The target is 7,8-dihydroneopterin aldolase from Alteromonadaceae.

Target sequence: MDQVFLQNLNVKTYIGVFAWEQRIQQELILDIKIDWPNHLSAKNDDLTLALDYSQVADLVLIFCENNQFELIETLAESLCELLRAQFSFSAIELKITKPGAIPEAEVGISISRKYA

Starting nanobody, numbered sequentially along the chain: EVQLLESGGGEVQPGGSLRLSCAASGFTHDNDASHWYRQAPGKQREWVSTISRPGQPTYAESVKGRFTISRDNAKNTLYLQMSSLRAEDTAVYYCARIYFGRRSTLVWGQGTLVTVKP

The predicted pose of the binder on its target:
Amino acid sequence: MDQVFLQNLNVKTYIGVFAWEQRIQQELILDIKIDWPNHLSAKNDDLTLALDYSQVADLVLIFCENNQFELIETLAESLCELLRAQFSFSAIELKITKPGAIPEAEVGISISRKYA
Amino acid sequence: EVQLLESGGGEVQPGGSLRLSCAASGFTHDNDASHWYRQAPGKQREWVSTISRPGQPTYAESVKGRFTISRDNAKNTLYLQMSSLRAEDTAVYYCARIYFGRRSTLVWGQGTLVTVKP
Repeated sequence: MDQVFLQNLNVKTYIGVFAWEQRIQQELILDIKIDWPNHLSAKNDDLTLALDYSQVADLVLIFCENNQFELIETLAESLCELLRAQFSFSAIELKITKPGAIPEAEVGISISRKYA
Repeated sequence: EVQLLESGGGEVQPGGSLRLSCAASGFTHDNDASHWYRQAPGKQREWVSTISRPGQPTYAESVKGRFTISRDNAKNTLYLQMSSLRAEDTAVYYCARIYFGRRSTLVWGQGTLVTVKP
């Protein structure tokens, strides 16, 4: 399936279980891949059939700036549900990286969801 | 320019029902996903329900089976039918949606207070 992707999207959000984490926005790095039938929009150069990745980015940035979570897993699930509610795609892959959480490693989660 | 206005809040006894409304203005040709959130005193704002762009509802587990989201596009109004209300449902309820424009923004209403008497 063709995809639209956003790679290395830097977002700022309140994340974590400690009180100081809920007072200071932290950076997360998101990699997003959304299944989309790009061939349909390409056939007649039709913007109305394309997935607008600028709107995808805006929605993600706004959501992250206006919400707070303890778990990255909860943020990831919420983002996938929010994006699916706004855009009618069949599948999404979302990776969230929390830079600097462990000095020796990049750490994060990756989820994949398919919709009917 | 773009505004959301909630109404329908009030006091109710446990087990009671309320219907919240959210009128939108400044929106033209716009059927974007719409959401309800709530914020109880001293707590973080929490997601309650979403109606997707094509009209599919989803709910937080805490309200599933008791709340029903719906939308009347002709009246440009979002609804939340609440039943079997409990003390923990006491909160200010907000409707929200993204306005996609030159600088996209999250539009919130002012909120409507729901109080479930203990």

Every structure and binding outcome here is a computed prediction, and nothing has been measured.

## Round 1: Positions 32 and 100

Here's the takeaway for D to T at position 32 and F to L at position 100: predicted binding deteriorates sharply. In the starting design, our first reference, CDR1's D32 hydrogen-bonds to target Q86, while CDR3's F100 rests against target Q55, L59 and Q86. The variant cannot be placed reliably, and either edit could be responsible. Neither is kept.

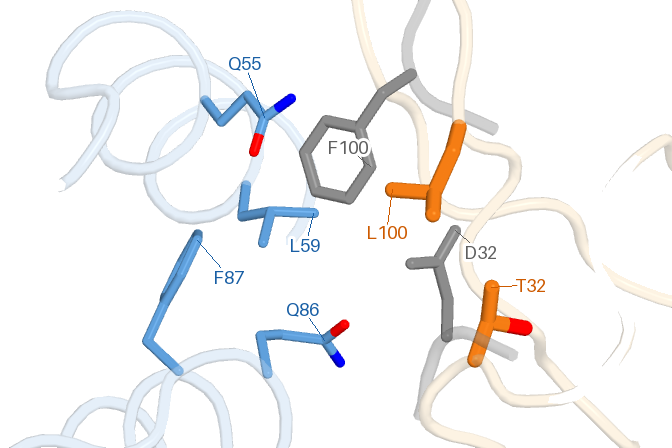
D to T at position 32 and F to L at position 100, with old side chains gray, new ones orange, and target Q55, L59, Q86 and F87 blue. Here and below, any dashes link polar atoms that lie close in one sampled model; the description keeps to bonds found in a majority of the models.

## Round 2: Positions 100 and 104

For this binder, F to L at position 100 with S to Y at position 104 is predicted to hinder binding. S104 normally hydrogen-bonds to target D58. A bulky tyrosine may not fit there, and leucine may cover less surface than F100, but the variant has no dependable pose to check. The reference stays.

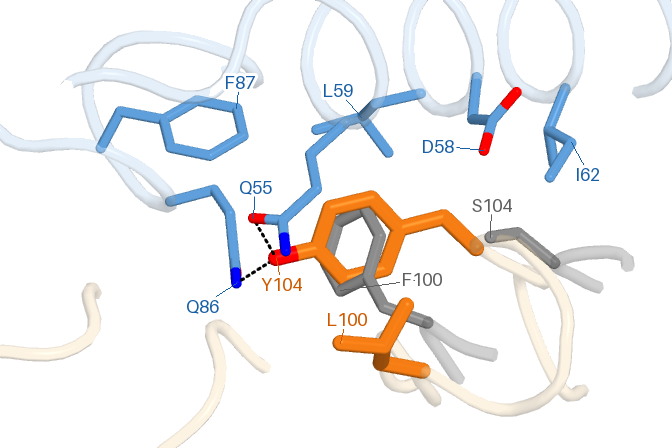
F to L at position 100 and S to Y at position 104, near target Q55, D58, L59 and I62.

## Round 3: Positions 32 and 53

The variant with D to G at position 32 and R to T at position 53 looks like a better binder than the reference in the predictions. G32 gives up the hydrogen bond to target Q86. In CDR2, T53 keeps the backbone-to-backbone bond with target A85 and adds bonds to the backbone of A85 and Q86, plausibly outweighing that loss. Both edits carry forward.

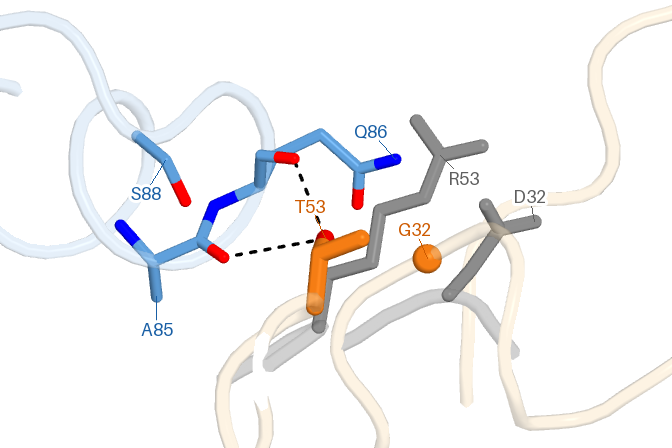
D to G at position 32 and R to T at position 53, with target A85, Q86 and S88.

## Round 4: Positions 32 and 104

Against the reference, G to S at position 32 with S to G at position 104 is predicted to make a far poorer binder, with no trustworthy pose. G32 only grazes target Q86, so losing the S104 hydroxyl beside target D58 is the more obvious suspect, though it is not tested alone. Both edits are dropped.

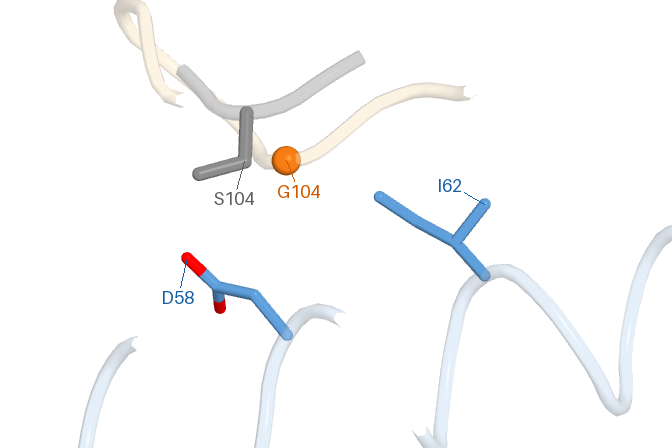
S to G at position 104, overlaid on the reference pose beside target D58 and I62.

## Round 5: Positions 33 and 56

The takeaway for A to M at position 33 and Q to E at position 56: predicted binding holds steady. A33 touches target A85 and bonds through its backbone to Q86. The longer methionine reaches target L59, L82 and Q86, and position 56 gains contact with target A85. As the pose shifts, binder T50 and S52 gain contacts but T53 loses its bonds to the target backbone, perhaps an even trade. The reference stays.

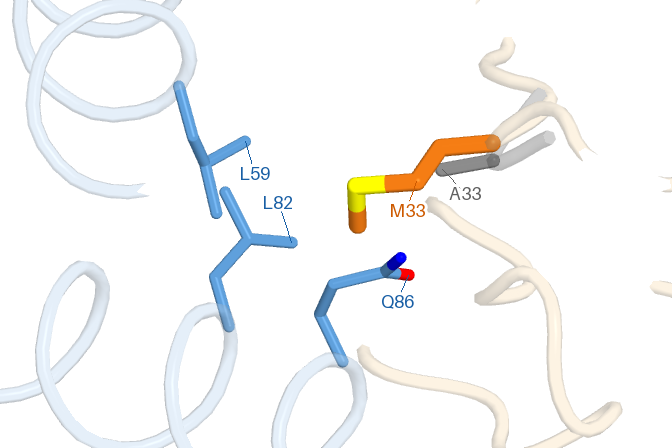
A to M at position 33 near target L59, L82 and Q86, with the old binder overlaid on the new pose.

## Round 6: Positions 33, 58 and 105

For this binder, A to M at position 33, T to V at position 58 and T to E at position 105 together help predicted binding. M33 again reaches target L59, V58 makes new contact with target E81 and L82, and position 105 loses its faint touch on target I62.

The pose shifts, costing T53 its bonds to the target backbone but bringing framework residues Y37, Q44 and W47 against target N66, Y14 and F63, respectively. Broader nonpolar contact may explain the gain. All three edits join the reference.

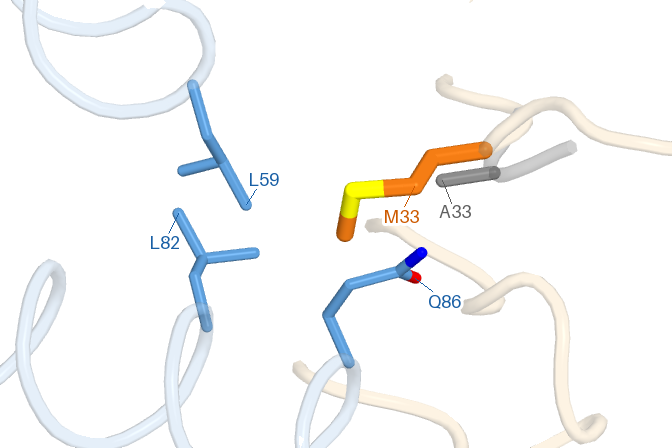
A to M at position 33 beside target L59, L82 and Q86, with the old binder superimposed on the new pose.

## Round 7: Positions 53 and 100

With T to S at position 53 and F to T at position 100, the modelled variant looks like a worse binder than the reference. S53 keeps a backbone hydrogen bond to target Q86 but loses T53's other bond to it. T100 leaves target Q55 and L59, probably for lack of reach, and binder W108 loses target N66. Neither edit is kept.

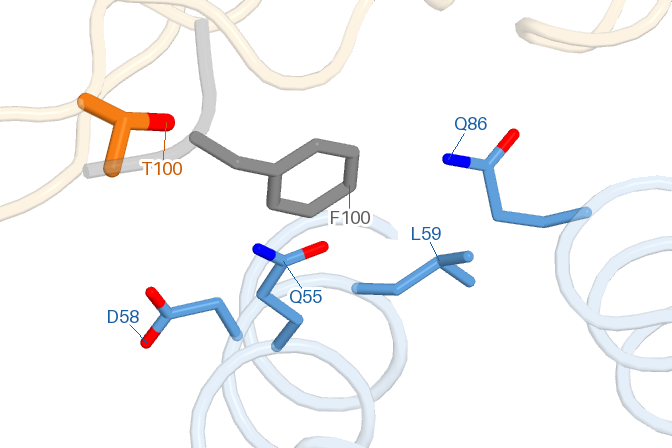
F to T at position 100, with target Q55, D58, L59 and Q86.

## Round 8: Positions 100, 104 and 106

Against the reference, F to R at position 100, S to R at position 104 and L to Y at position 106 are predicted to give a much poorer binder. The pose changes, and both arginines form salt bridges with target D58. However, F100's packing is gone, and Y106 only skims target I62, where L106 sat against both I62 and N66. Charge pairing apparently fails to replace that nonpolar fit, and the reference stands.

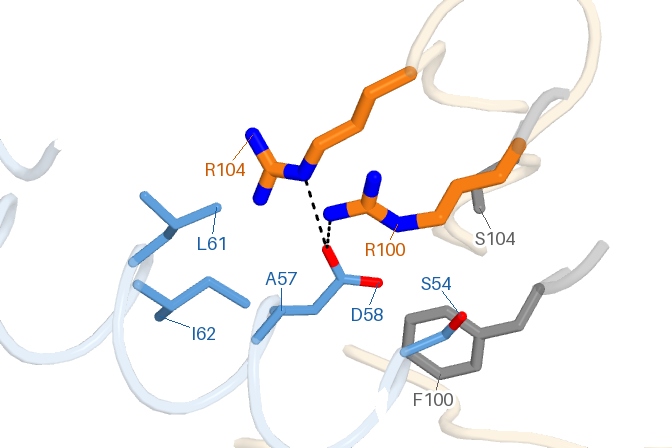
F to R at position 100 and S to R at position 104 near target D58, L61 and I62, with the old binder overlaid on the new pose.

## Round 9: Positions 54 and 100

Here's the takeaway for P to V at position 54 and F to T at position 100: computed binding deteriorates. P54's contact with target Q86 gives way to a light touch on A85, and T100 again misses target Q55 and L59. The echo of round 7 suggests the ring matters. Both edits are discarded.

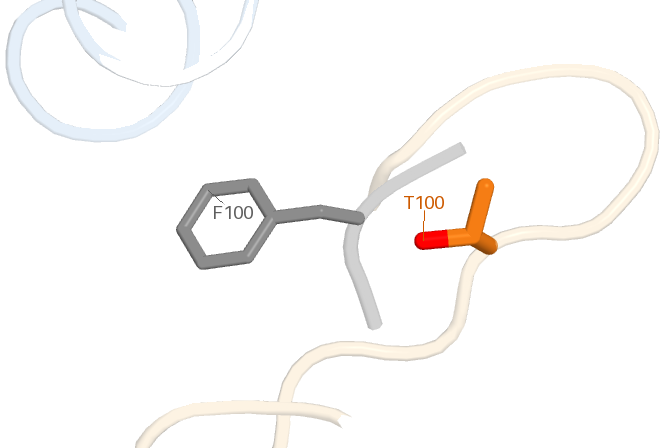
F to T at position 100, with the old binder overlaid on the new pose and no target residue near enough to draw.

## Round 10: Positions 52, 98 and 100

For this binder, S to M at position 52, I to V at position 98 and F to Y at position 100 greatly hinder predicted binding. S52 hydrogen-bonds to the backbone of target A85, and I98 touches target I62. Methionine removes a hydroxyl and may crowd the site, but with the variant's placement uncertain, the edits cannot be disentangled. None is kept.

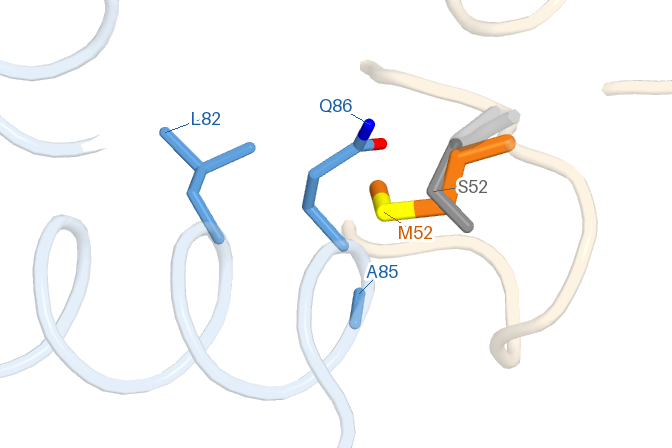
S to M at position 52, overlaid on the reference pose near target L82, A85 and Q86.

## Round 11: Positions 52, 54 and 58

The variant with S to N at position 52, P to N at position 54 and V to Y at position 58 looks like a far worse binder in the predictions. The original residues fit against target E81, L82, A85 and Q86. Larger side chains and a looser loop might spoil that fit, though no reliable pose emerges. The reference stays.

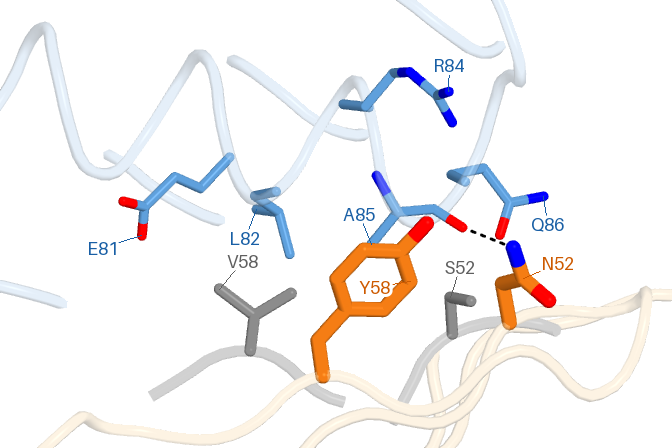
S to N at position 52 and V to Y at position 58, with target E81, L82, A85 and Q86.

## Round 12: Positions 33 and 54

Against the reference, M to L at position 33 with P to L at position 54 is predicted to leave binding about unchanged. L33 preserves the contacts with target L59 and Q86, suggesting another aliphatic side chain can serve. L54 trades proline's packing against target Q86 for glancing contacts. Neither edit is adopted.

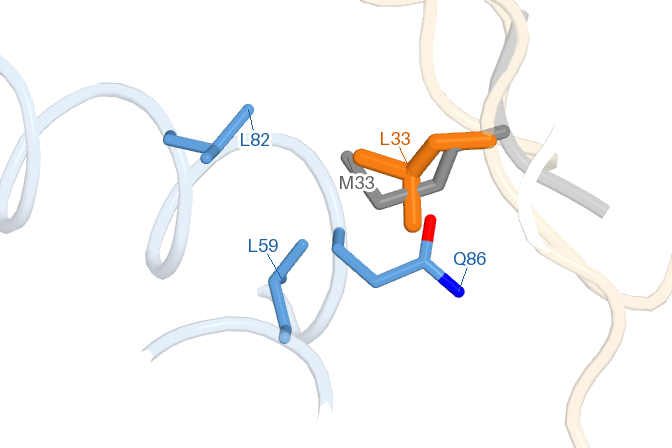
M to L at position 33, with target L59, L82 and Q86.

## Round 13: Positions 33, 52 and 100

The takeaway for M to H at position 33, S to T at position 52 and F to D at position 100: predicted binding deteriorates steeply, leaving the pose unresolved. M33 and F100 both cover target L59, a greasy spot that probably suits neither polar histidine nor charged aspartate. Threonine also adds bulk beside target A85. The reference holds.

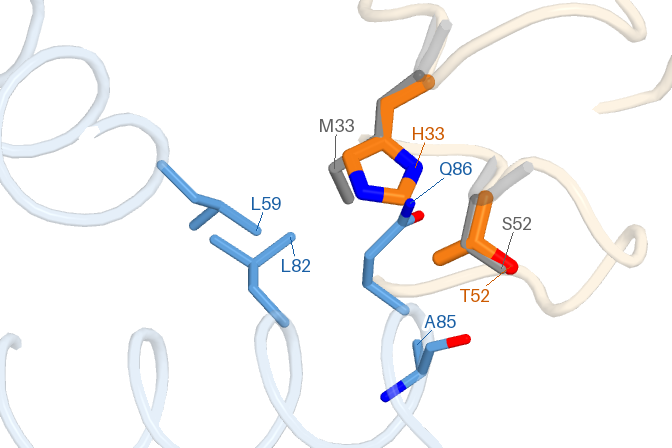
M to H at position 33 and S to T at position 52, overlaid on the reference pose near target L59, L82, A85 and Q86.

## Round 14: Positions 33 and 54 again

For this binder, M to H at position 33 with P to N at position 54 is expected to hinder binding severely. The variant has no convincing placement. Since leucines are tolerated at both positions, added polarity near target L59 and Q86 is a plausible cause. Both edits are dropped.

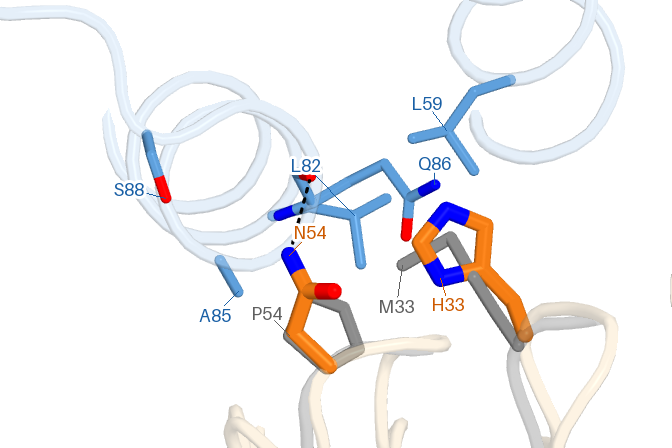
M to H at position 33 and P to N at position 54, with target L59, L82, A85, Q86 and S88.

## Round 15: Positions 32 and 98

With G to Y at position 32 and I to L at position 98, the modelled variant looks like a better binder than the reference. L98 keeps the contact with target I62 and adds L59, perhaps because it branches farther from the backbone. Binder Q44 gains contact with target Q68, and F100 with target Q86. Position 32 has no lasting contact before or after, so contacts cannot explain any contribution from tyrosine. Both edits carry forward.

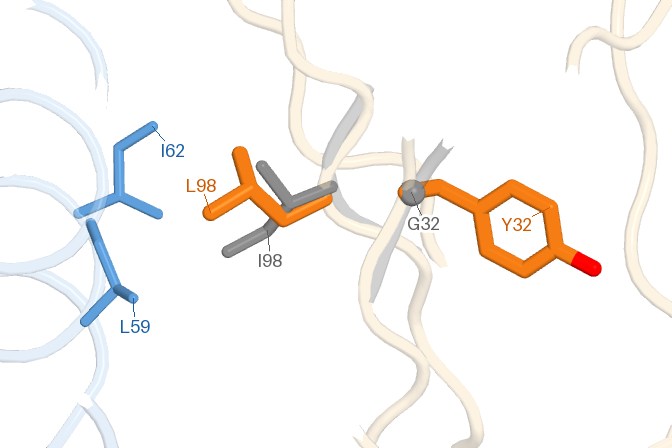
G to Y at position 32 and I to L at position 98, with target L59 and I62.

## Round 16: Positions 52, 53 and 54

Against the reference, S to K at position 52, T to S at position 53 and P to M at position 54 are predicted to make a far poorer binder. S52 and T53 hydrogen-bond to target A85 and Q86, which P54 only brushes. A long, charged lysine may disrupt this close approach, but the pose is too uncertain to tell. None is kept.

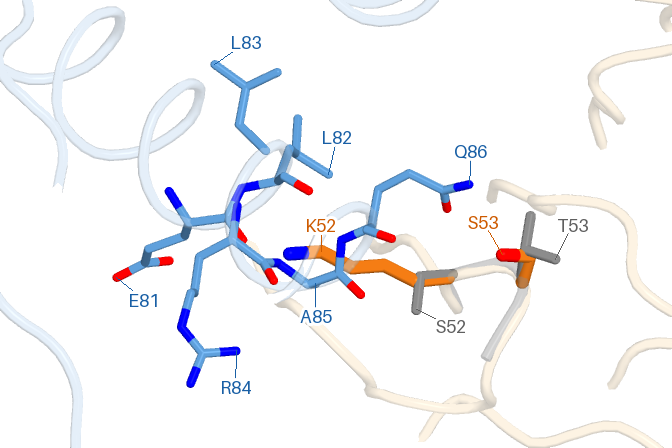
S to K at position 52 and T to S at position 53, overlaid on the reference pose beside target E81 through Q86.

## What this target wants

The best design comes from round 15 and is predicted to bind far better than the start, with a confidently modelled interface. It carries Y32, M33, T53, V58, L98 and E105.

Final sequence: EVQLLESGGGEVQPGGSLRLSCAASGFTHDNYMSHWYRQAPGKQREWVSTISTPGQPVYAESVKGRFTISRDNAKNTLYLQMSSLRAEDTAVYYCARLYFGRRSELVWGQGTLVTVKP

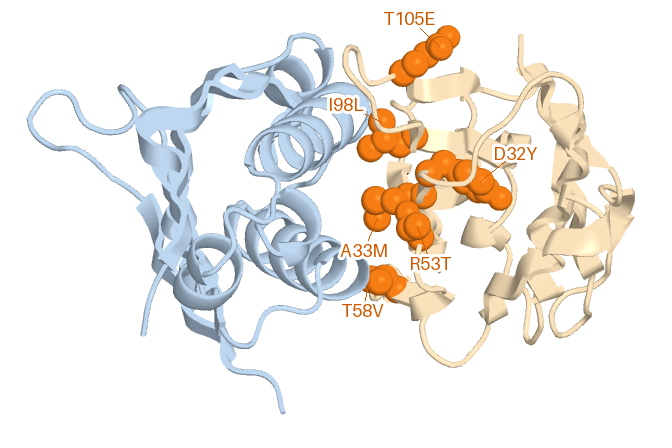
The final complex, with the target pale blue, the binder pale orange and side chains changed from the start as orange spheres.

The predictions favor nonpolar cover for the target's helices. Binder M33 (or leucine), L98 and F100 gather around target L59, binder L98 and L106 meet target I62, and binder W47 and V58 lie against target L82.

They also favor small hydroxyl side chains at the polar contacts: binder S52 and T53 for target A85 and Q86, and binder S104 for target D58. The framework contributes too, with E46 hydrogen-bonding to target Q68 and K64 forming a salt bridge with target E81.

The predictions argue against replacing F100 or S104, enlarging S52, or putting histidine at position 33 or asparagine at position 54. Because the edits always come in groups, these are recurring patterns, and no single edit's effect is established.